Target, a MoaD/ThiS family protein from Thorarchaeota archaeon: MSVTIILRGSIAVHVKLSRYDVEIGDDTILREVLQTLVGKFTEIQHFWSTPDLIDRDTLVLLNETDIGLTGGLDSKVSQGDIIIILPLVHGG
Starting nanobody, numbered sequentially from its first residue: QVQLVESGGGLVQAGDSLRLSCAASGLTLNKYVMGWFRQAPGREREFVASIYRDRVLEYGTDSVKGRFAISRDNAKNTMYLQMNSLKPEDTAVYYCAAESLLSRGRGYEYWGQGTQVTVSS
Every structure and binding outcome described here was computed from predicted interfaces, and none has been measured.

## Variant 1: positions 57, 58, 59 and 100

The substitutions p.Leu57Phe, p.Glu58Gly and p.Tyr59Asn in CDR2, with p.Ser100Glu in CDR3, were made together, and predicted affinity decreased greatly. The starting design therefore remained the running best. In it, Leu57 packed against target Leu86 and Pro87, Glu58 hydrogen-bonded to target Ser10, and Tyr59 lay on target Val89. The model could not place the variant reliably, so no new contacts can be read. One plausible factor is that Gly58 has no side chain with which to bond Ser10, but the four effects cannot be separated.

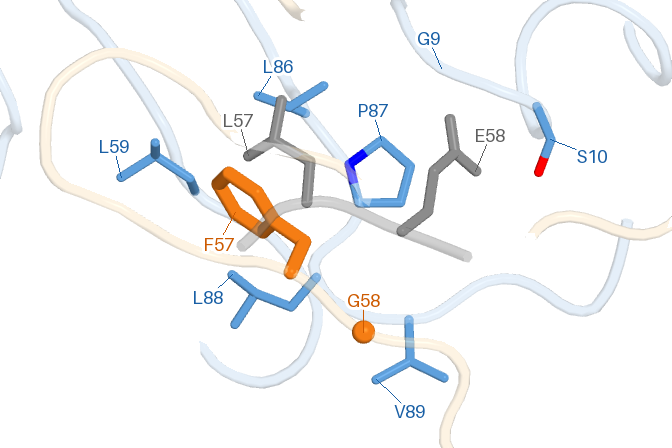
p.Leu57Phe and p.Glu58Gly near target Ser10, Pro87 and Val89, with the old side chains gray, the new ones orange and the target's residues blue. The close-ups each come from a single predicted structure, whose polar contacts are dashed; the description keeps to bonds found in a majority of the models.

## Variant 2: position 58

With p.Glu58Leu alone, in CDR2, the variant was inferior by the score, and the running best stayed in place. Glu58 had bonded to both the side chain and the backbone of target Ser10 while resting on Pro87. Leu58 touched more of the target, packing on Ser10, Pro87, Leu88 and Val89, but made no hydrogen bond. Backbone pairing by the neighboring Val56 and Leu57 also thinned. The likely reason is that a nonpolar side chain cannot satisfy polar Ser10, and extra packing did not make up for it.

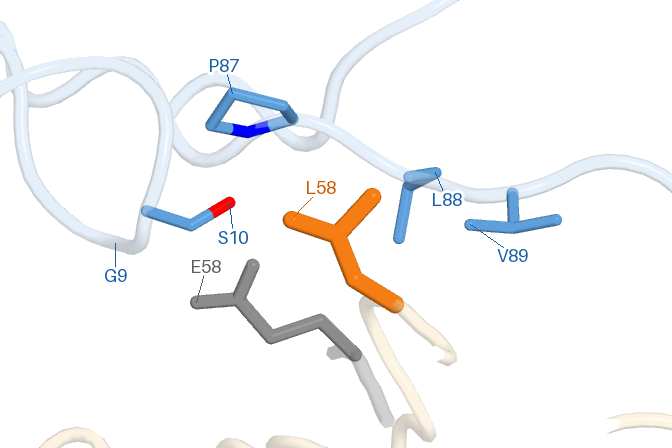
p.Glu58Leu beside target Ser10, Pro87, Leu88 and Val89.

## Variant 3: positions 52 and 100

Combining p.Tyr52Pro in CDR2 with p.Ser100Phe in CDR3 gave a variant far inferior by the score, so it was not carried forward. Tyr52 had packed on target Leu61 and Leu86, whereas Ser100 only grazed target Arg8. No dependable pose emerged for the pair. Proline lacks the aromatic ring that covered the two leucines, which may account for part of the drop, though Phe100 could also have contributed.

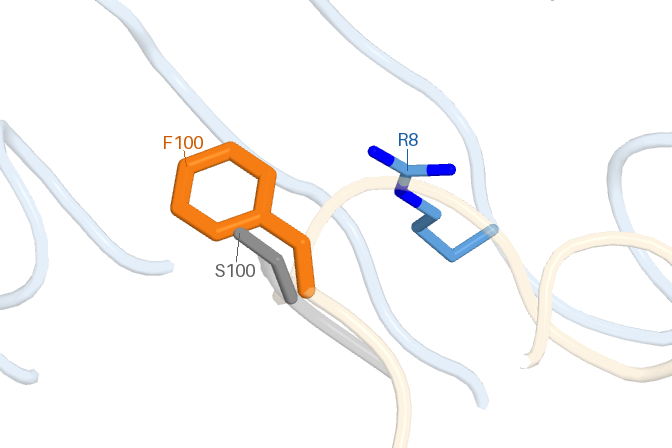
p.Ser100Phe near target Arg8, with the variant laid onto the earlier design's pose.

## Variant 4: position 106

The single CDR3 substitution p.Arg106Pro increased predicted affinity, and this variant became the running best. Arg106 had held no steady contact with the target, and Pro106 merely brushed target Arg8. Meanwhile, the nearby Leu101 lost its packing on target Leu61 and Glu64. The contacts therefore do not explain the gain. Removing a positive charge from the neighborhood of Arg8 may have helped.

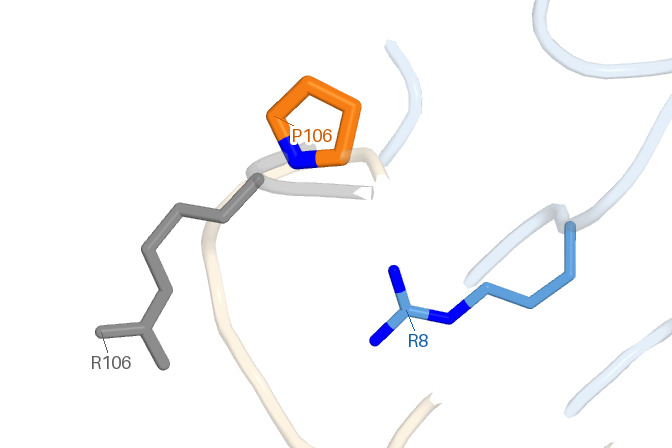
p.Arg106Pro near target Arg8, with the old binder laid onto the new pose.

## Variant 5: positions 56, 57, 99 and 103

Four substitutions, p.Val56Trp and p.Leu57Met in CDR2 and p.Glu99Tyr and p.Ser103Gly in CDR3, produced a large decrease in predicted affinity, leaving the running best unchanged. Val56 and Leu57 had paired with the backbone of target Val89, Glu99 had formed a salt bridge with target Arg8, and Ser103 had hydrogen-bonded to Arg8. The new interface could not be modelled with confidence. Tyr99 has no negative charge to offer Arg8, a probable cost, but the share of each substitution is unknown.

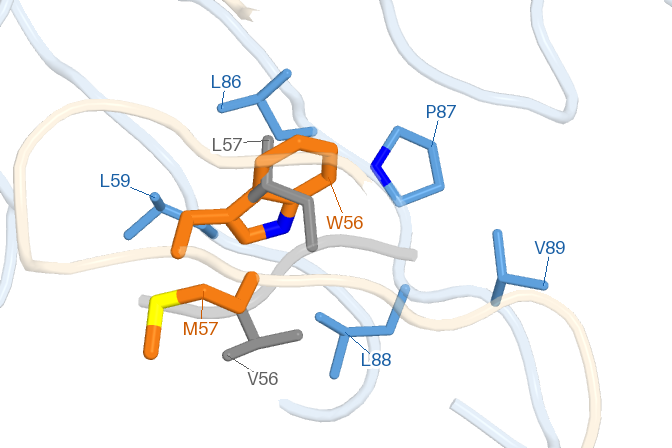
p.Val56Trp and p.Leu57Met near target Leu86, Pro87, Leu88 and Val89.

## Variant 6: position 33

On its own, p.Val33Ile in CDR1 left predicted affinity essentially unchanged, and the running best was kept. Val33 had just reached target Leu86; the slightly larger Ile33 packed on target Arg8 instead. Leu101 regained packing on Leu61 and Glu64, while Ser100 lost its backbone hydrogen bond to Arg8. These gains and losses may have roughly offset one another.

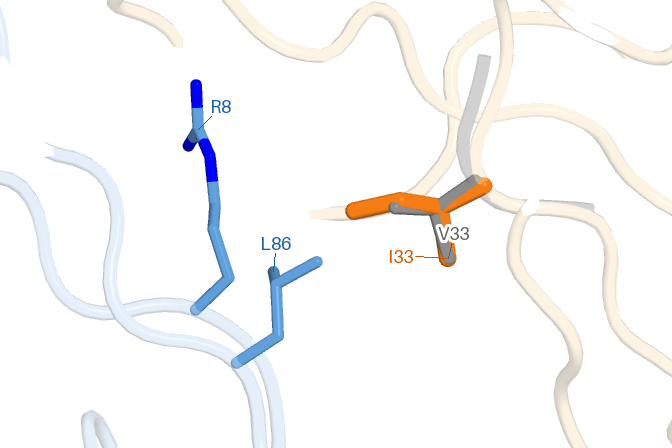
p.Val33Ile near target Arg8 and Leu86.

## Variant 7: positions 52, 55, 100 and 104

Here p.Tyr52Phe and p.Arg55Tyr in CDR2 were joined by p.Ser100Gly and p.Arg104Glu in CDR3; the variant was superior by the score and became the running best. Phe52 kept the packing on target Leu61 and Leu86. Tyr55 still covered Leu59 and Leu88, exchanging a salt bridge with target Asp66 for a hydrogen bond, and Gly100 kept its backbone bond to Arg8. The clearest change was at 104, where Arg had sat near the like-charged target Arg19 and Glu formed a salt bridge with it. That reversal probably helped, although the substitutions were not tested apart.

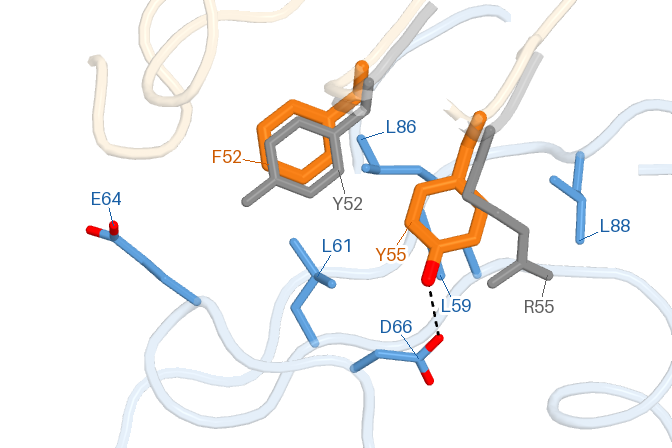
p.Tyr52Phe and p.Arg55Tyr near target Leu59, Leu61, Asp66, Leu86 and Leu88.

## Variant 8: positions 52, 99, 102 and 106

Predicted affinity fell sharply with p.Phe52Met in CDR2 and p.Glu99Phe, p.Leu102Phe and p.Pro106Met in CDR3, and the running best stood. Met52 only skimmed the leucines that Phe52 had packed against. Phe99 lay on target Arg8, and Phe102 spread over Glu64, Ile82 and Ile84, but residue 102 lost its backbone hydrogen bond to target Arg19. More hydrophobic contact in CDR3 did not rescue the design; the weaker cover at 52 may be one reason.

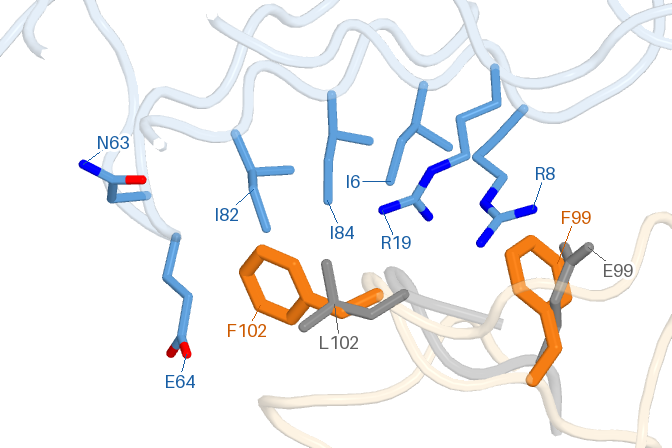
p.Glu99Phe and p.Leu102Phe near target Arg8, Arg19, Ile82 and Ile84.

## Variant 9: position 100

Substituting p.Gly100Asn in CDR3 made no real difference to the score, and the running best was retained. Gly100 had given target Arg8 a backbone hydrogen bond, which Asn100 lost, keeping only a light touch. In exchange, Leu101 packed on Arg8 and Pro106 on target Ser18. Those new contacts may have compensated for the missing bond.

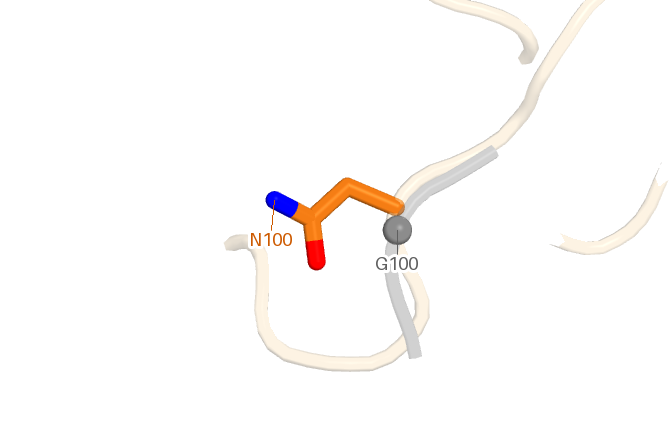
p.Gly100Asn, with no target residue close enough to be drawn.

## Variant 10: positions 53, 101, 103 and 104

The set p.Arg53Tyr in CDR2 with p.Leu101Phe, p.Ser103Arg and p.Glu104Gln in CDR3 was far inferior by the score, so the running best held. Arg53 had bonded to the backbone of target Glu64, and Tyr53 found no steady partner. Phe101 packed more widely, on Leu61, Ile84 and Leu86. However, Arg103 lost the backbone bonds to target Arg8 and Arg19, and Gln104 lost the salt bridge with Arg19. Adding positive charge at 103 and removing negative charge at 104 probably suited this arginine-bearing surface poorly.

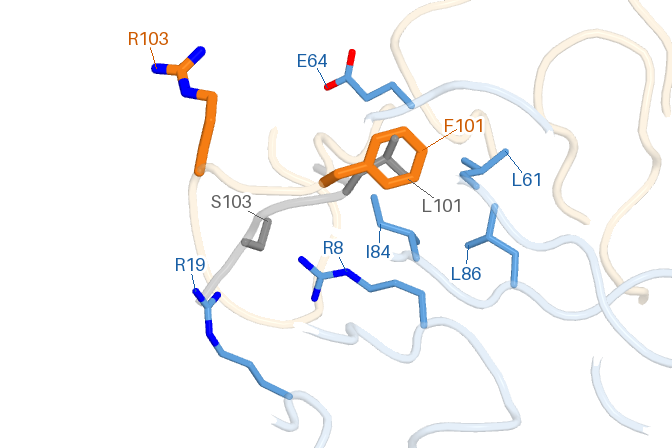
p.Leu101Phe and p.Ser103Arg near target Arg8, Arg19, Leu61, Ile84 and Leu86.

## Variant 11: positions 57, 102, 104 and 105

With p.Leu57Phe in CDR2 and p.Leu102Met, p.Glu104Asp and p.Gly105Trp in CDR3, predicted affinity decreased by a large margin, and the running best did not change. Leu57 had packed on target Leu86 and Pro87, Leu102 on Ile82, and Glu104 had bridged to Arg19; Gly105 scarcely met Arg8. The predicted arrangement was too uncertain to interpret. Asp104 keeps the negative charge but is shorter, so loss of charge cannot be the explanation there. Bulky Trp105 is a possible culprit, not an established one.

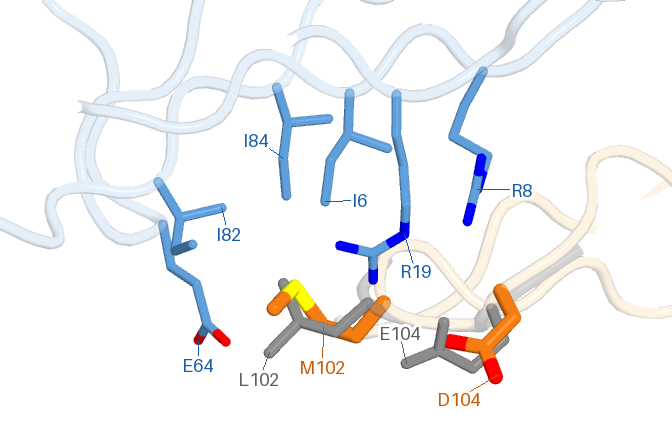
p.Leu102Met and p.Glu104Asp near target Arg8, Arg19, Ile82 and Ile84.

## Variant 12: positions 59 and 101

The pair p.Tyr59Leu in CDR2 and p.Leu101Thr in CDR3 was much inferior by the score and was set aside. Tyr59 had packed on target Val89. Leu101 had packed on target Ile84 while its backbone bonded to Arg8. The variant yielded no trustworthy pose. Threonine is smaller and more polar than leucine, so weaker hydrophobic contact at 101 is a reasonable inference, but Leu59 may share the blame.

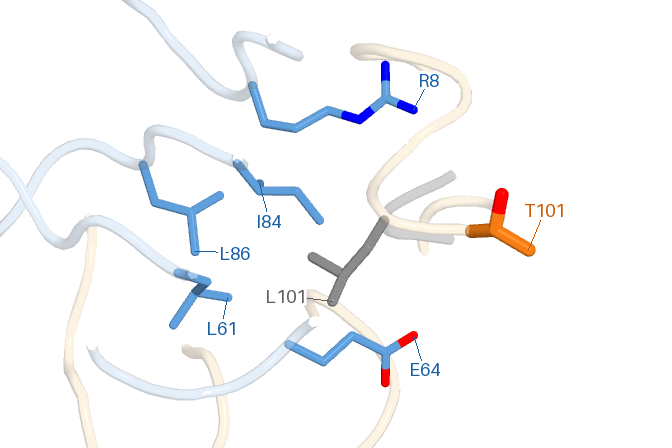
p.Leu101Thr near target Arg8, Leu61 and Ile84, with the variant laid onto the earlier design's pose.

## Variant 13: position 56

For p.Val56Ile alone, in CDR2, predicted affinity was practically level with the running best, which was kept. Both residues paired through their backbones with target Val89 and packed on it. The two side chains are similarly hydrophobic and differ little in size, which fits the unchanged result.

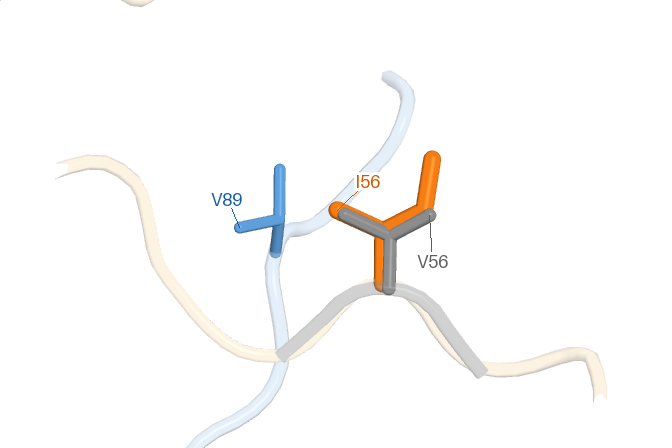
p.Val56Ile beside target Val89.

## Variant 14: positions 52, 53, 56 and 105

Introducing p.Phe52Arg, p.Arg53Gly and p.Val56Met in CDR2 with p.Gly105Ser in CDR3 greatly lowered predicted affinity; the running best survived. Phe52 had covered target Leu61 and Leu86, Arg53 had bonded to the backbone of Glu64, and Val56 had packed on Val89. The replacement contacts could not be resolved. A charged Arg52 facing two leucines is a likely liability, though the result belongs to all four substitutions.

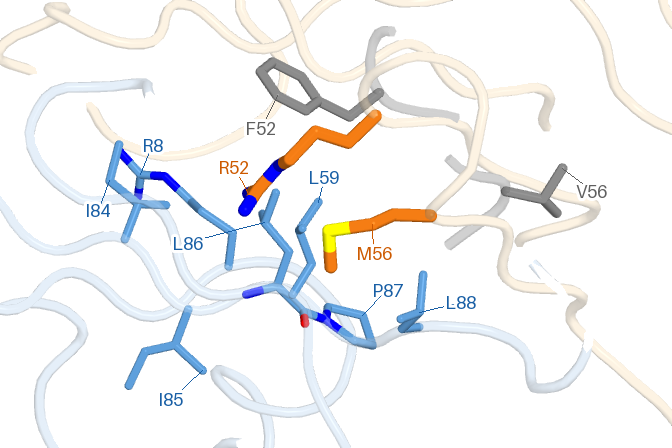
p.Phe52Arg and p.Val56Met near target Leu86, Pro87 and Leu88, with the variant laid onto the earlier design's pose.

## Variant 15: positions 28 and 33

Two CDR1 substitutions, p.Thr28Ser and p.Val33Ile, together gave a variant superior by the score, which became the running best. Residue 28 made no steady target contact before or after. Ile33 packed on target Arg8, as it had in Variant 6, where it brought no gain alone in an earlier background. Elsewhere, Ser103 added a hydrogen bond to Arg8, Glu104 a backbone bond to Arg19, and Pro106 packing on Ser18, while Lys31 lost its salt bridge with Glu64. The added CDR3 contacts may explain the improvement, but neither substitution can claim it.

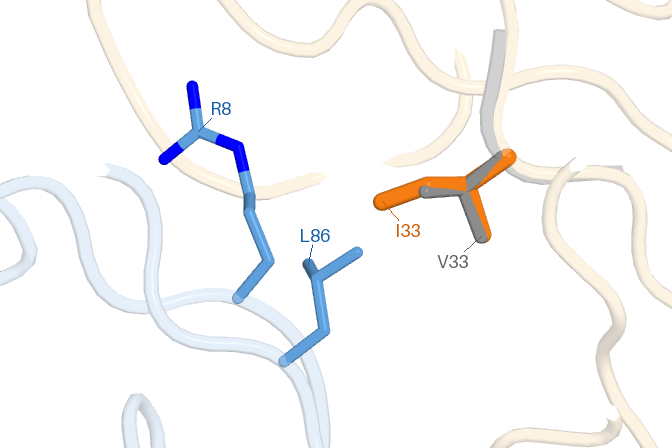
p.Val33Ile near target Arg8 and Leu86.

## Variant 16: positions 53, 101, 102 and 106

The combination of p.Arg53Lys in CDR2 with p.Leu101Lys, p.Leu102Phe and p.Pro106Arg in CDR3 was far inferior by the score, and the running best remained. Leu101 and Leu102 had packed on target Ile84 and Ile82, and Pro106 on Ser18. No clear binding arrangement was predicted for the variant. Placing charged Lys101 where leucine had met an isoleucine was probably unfavorable, but it was one change among four.

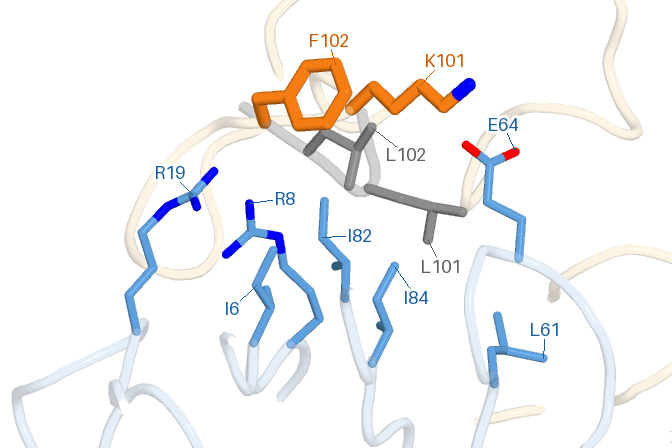
p.Leu101Lys and p.Leu102Phe near target Arg8, Ile82 and Ile84, with the variant laid onto the earlier design's pose.

## Variant 17: positions 56 and 101

When p.Val56Met in CDR2 was paired with p.Leu101Asp in CDR3, predicted affinity decreased substantially, and the running best was not replaced. Met56 kept its backbone pairing with target Val89 but lost the packing. Asp101 gave up the contact with Ile84 and lay close to target Glu64, whose charge is also negative. That repulsion is the likeliest problem visible in the model. Leu102 shifted as well, from Ile82 to Ile84.

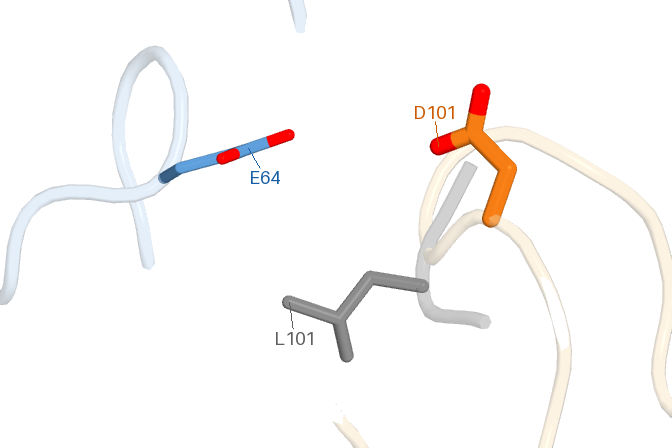
p.Leu101Asp near target Glu64, with the old binder laid onto the new pose.

## Variant 18: positions 57, 59, 99 and 100

Changing CDR2 by p.Leu57Trp and p.Tyr59Met and CDR3 by p.Glu99Thr and p.Gly100Asp made the variant far inferior by the score, so it went no further. Trp57 still packed on target Leu86 and Pro87, Met59 on Val89, and Asp100 kept its backbone bond to Arg8. Thr99 could only hydrogen-bond to Arg8, where Glu99 had formed a salt bridge. Losing that charge pairing may have mattered, but the surviving contacts leave much of the large drop unexplained.

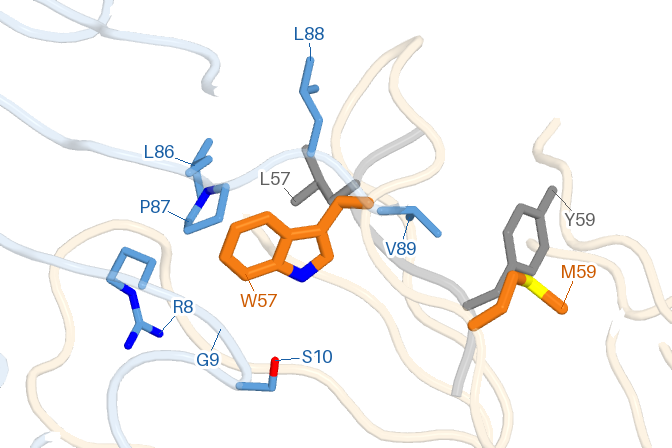
p.Leu57Trp and p.Tyr59Met near target Leu86, Pro87, Leu88 and Val89.

## Variant 19: positions 55, 59, 103 and 106

Substituting p.Tyr55Glu and p.Tyr59Leu in CDR2 and p.Ser103Arg and p.Pro106Gly in CDR3 decreased predicted affinity, and the running best was unchanged. Tyr55 had packed on target Leu59 and Leu88 and bonded to Asp66; Glu55 barely met the leucines. Leu59 still packed on Val89, Arg103 kept only a backbone bond to Arg8, and Gly106 lost Ser18. A negative Glu55 near negative Asp66 is a likely source of trouble, though not an isolated one.

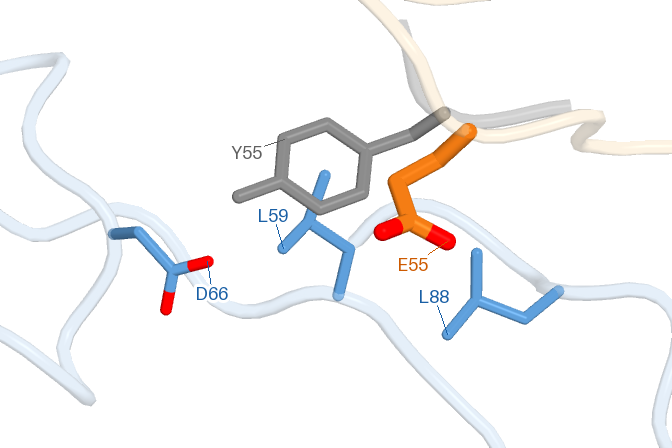
p.Tyr55Glu near target Leu59, Asp66 and Leu88.

## The overall best and what this target favors

Variant 15 was the overall best, with predicted affinity far above that of the starting design and a predicted interface of moderate confidence.
Final sequence: QVQLVESGGGLVQAGDSLRLSCAASGLSLNKYIMGWFRQAPGREREFVASIFRDYVLEYGTDSVKGRFAISRDNAKNTMYLQMNSLKPEDTAVYYCAAEGLLSEGPGYEYWGQGTQVTVSS

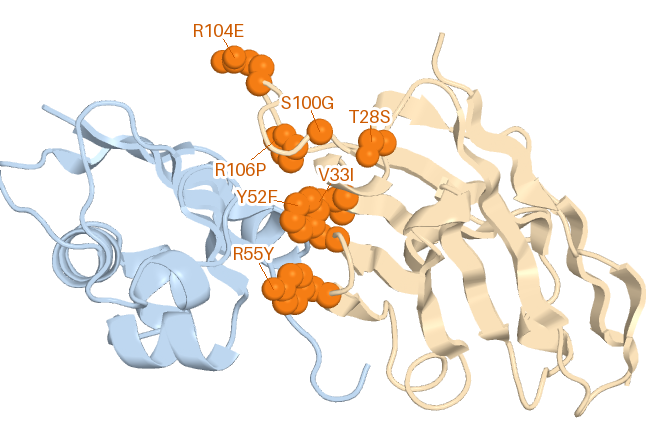
The whole final complex, with the target pale blue, the binder pale orange and the side chains that differ from the start shown as orange spheres.

The predictions favor a CDR2 that lies along the target's Leu86 to Val89 stretch. Position 52 appears to want an aromatic side chain over Leu61 and Leu86, and position 55 a tyrosine that covers Leu59 and Leu88 while bonding to Asp66. Position 56 accepts valine or isoleucine. Leucine at 57 and tyrosine at 59 were never bettered, though their replacements were tested only in combinations. The firmest CDR2 lesson is Glu58, because leucine alone was worse there: Ser10 calls for a polar partner.

In CDR3, the target's Arg8 and Arg19 favor negative charge at 99 and 104, and a small Ser103. Leucines at 101 and 102 suit Ile84 and Ile82. Position 100 tolerates glycine or asparagine, and proline at 106 improved on arginine by itself. Arg53, which reaches the backbone of Glu64, is also best kept on present evidence.

The predictions advise against positive charge near Arg8 and Arg19, negative charge near Glu64 or Asp66, and charged or poorly covering side chains over the leucines and isoleucines. Most of these warnings come from grouped substitutions, so they are leads to test one at a time. Extra hydrophobic contact alone was no guarantee of a better prediction.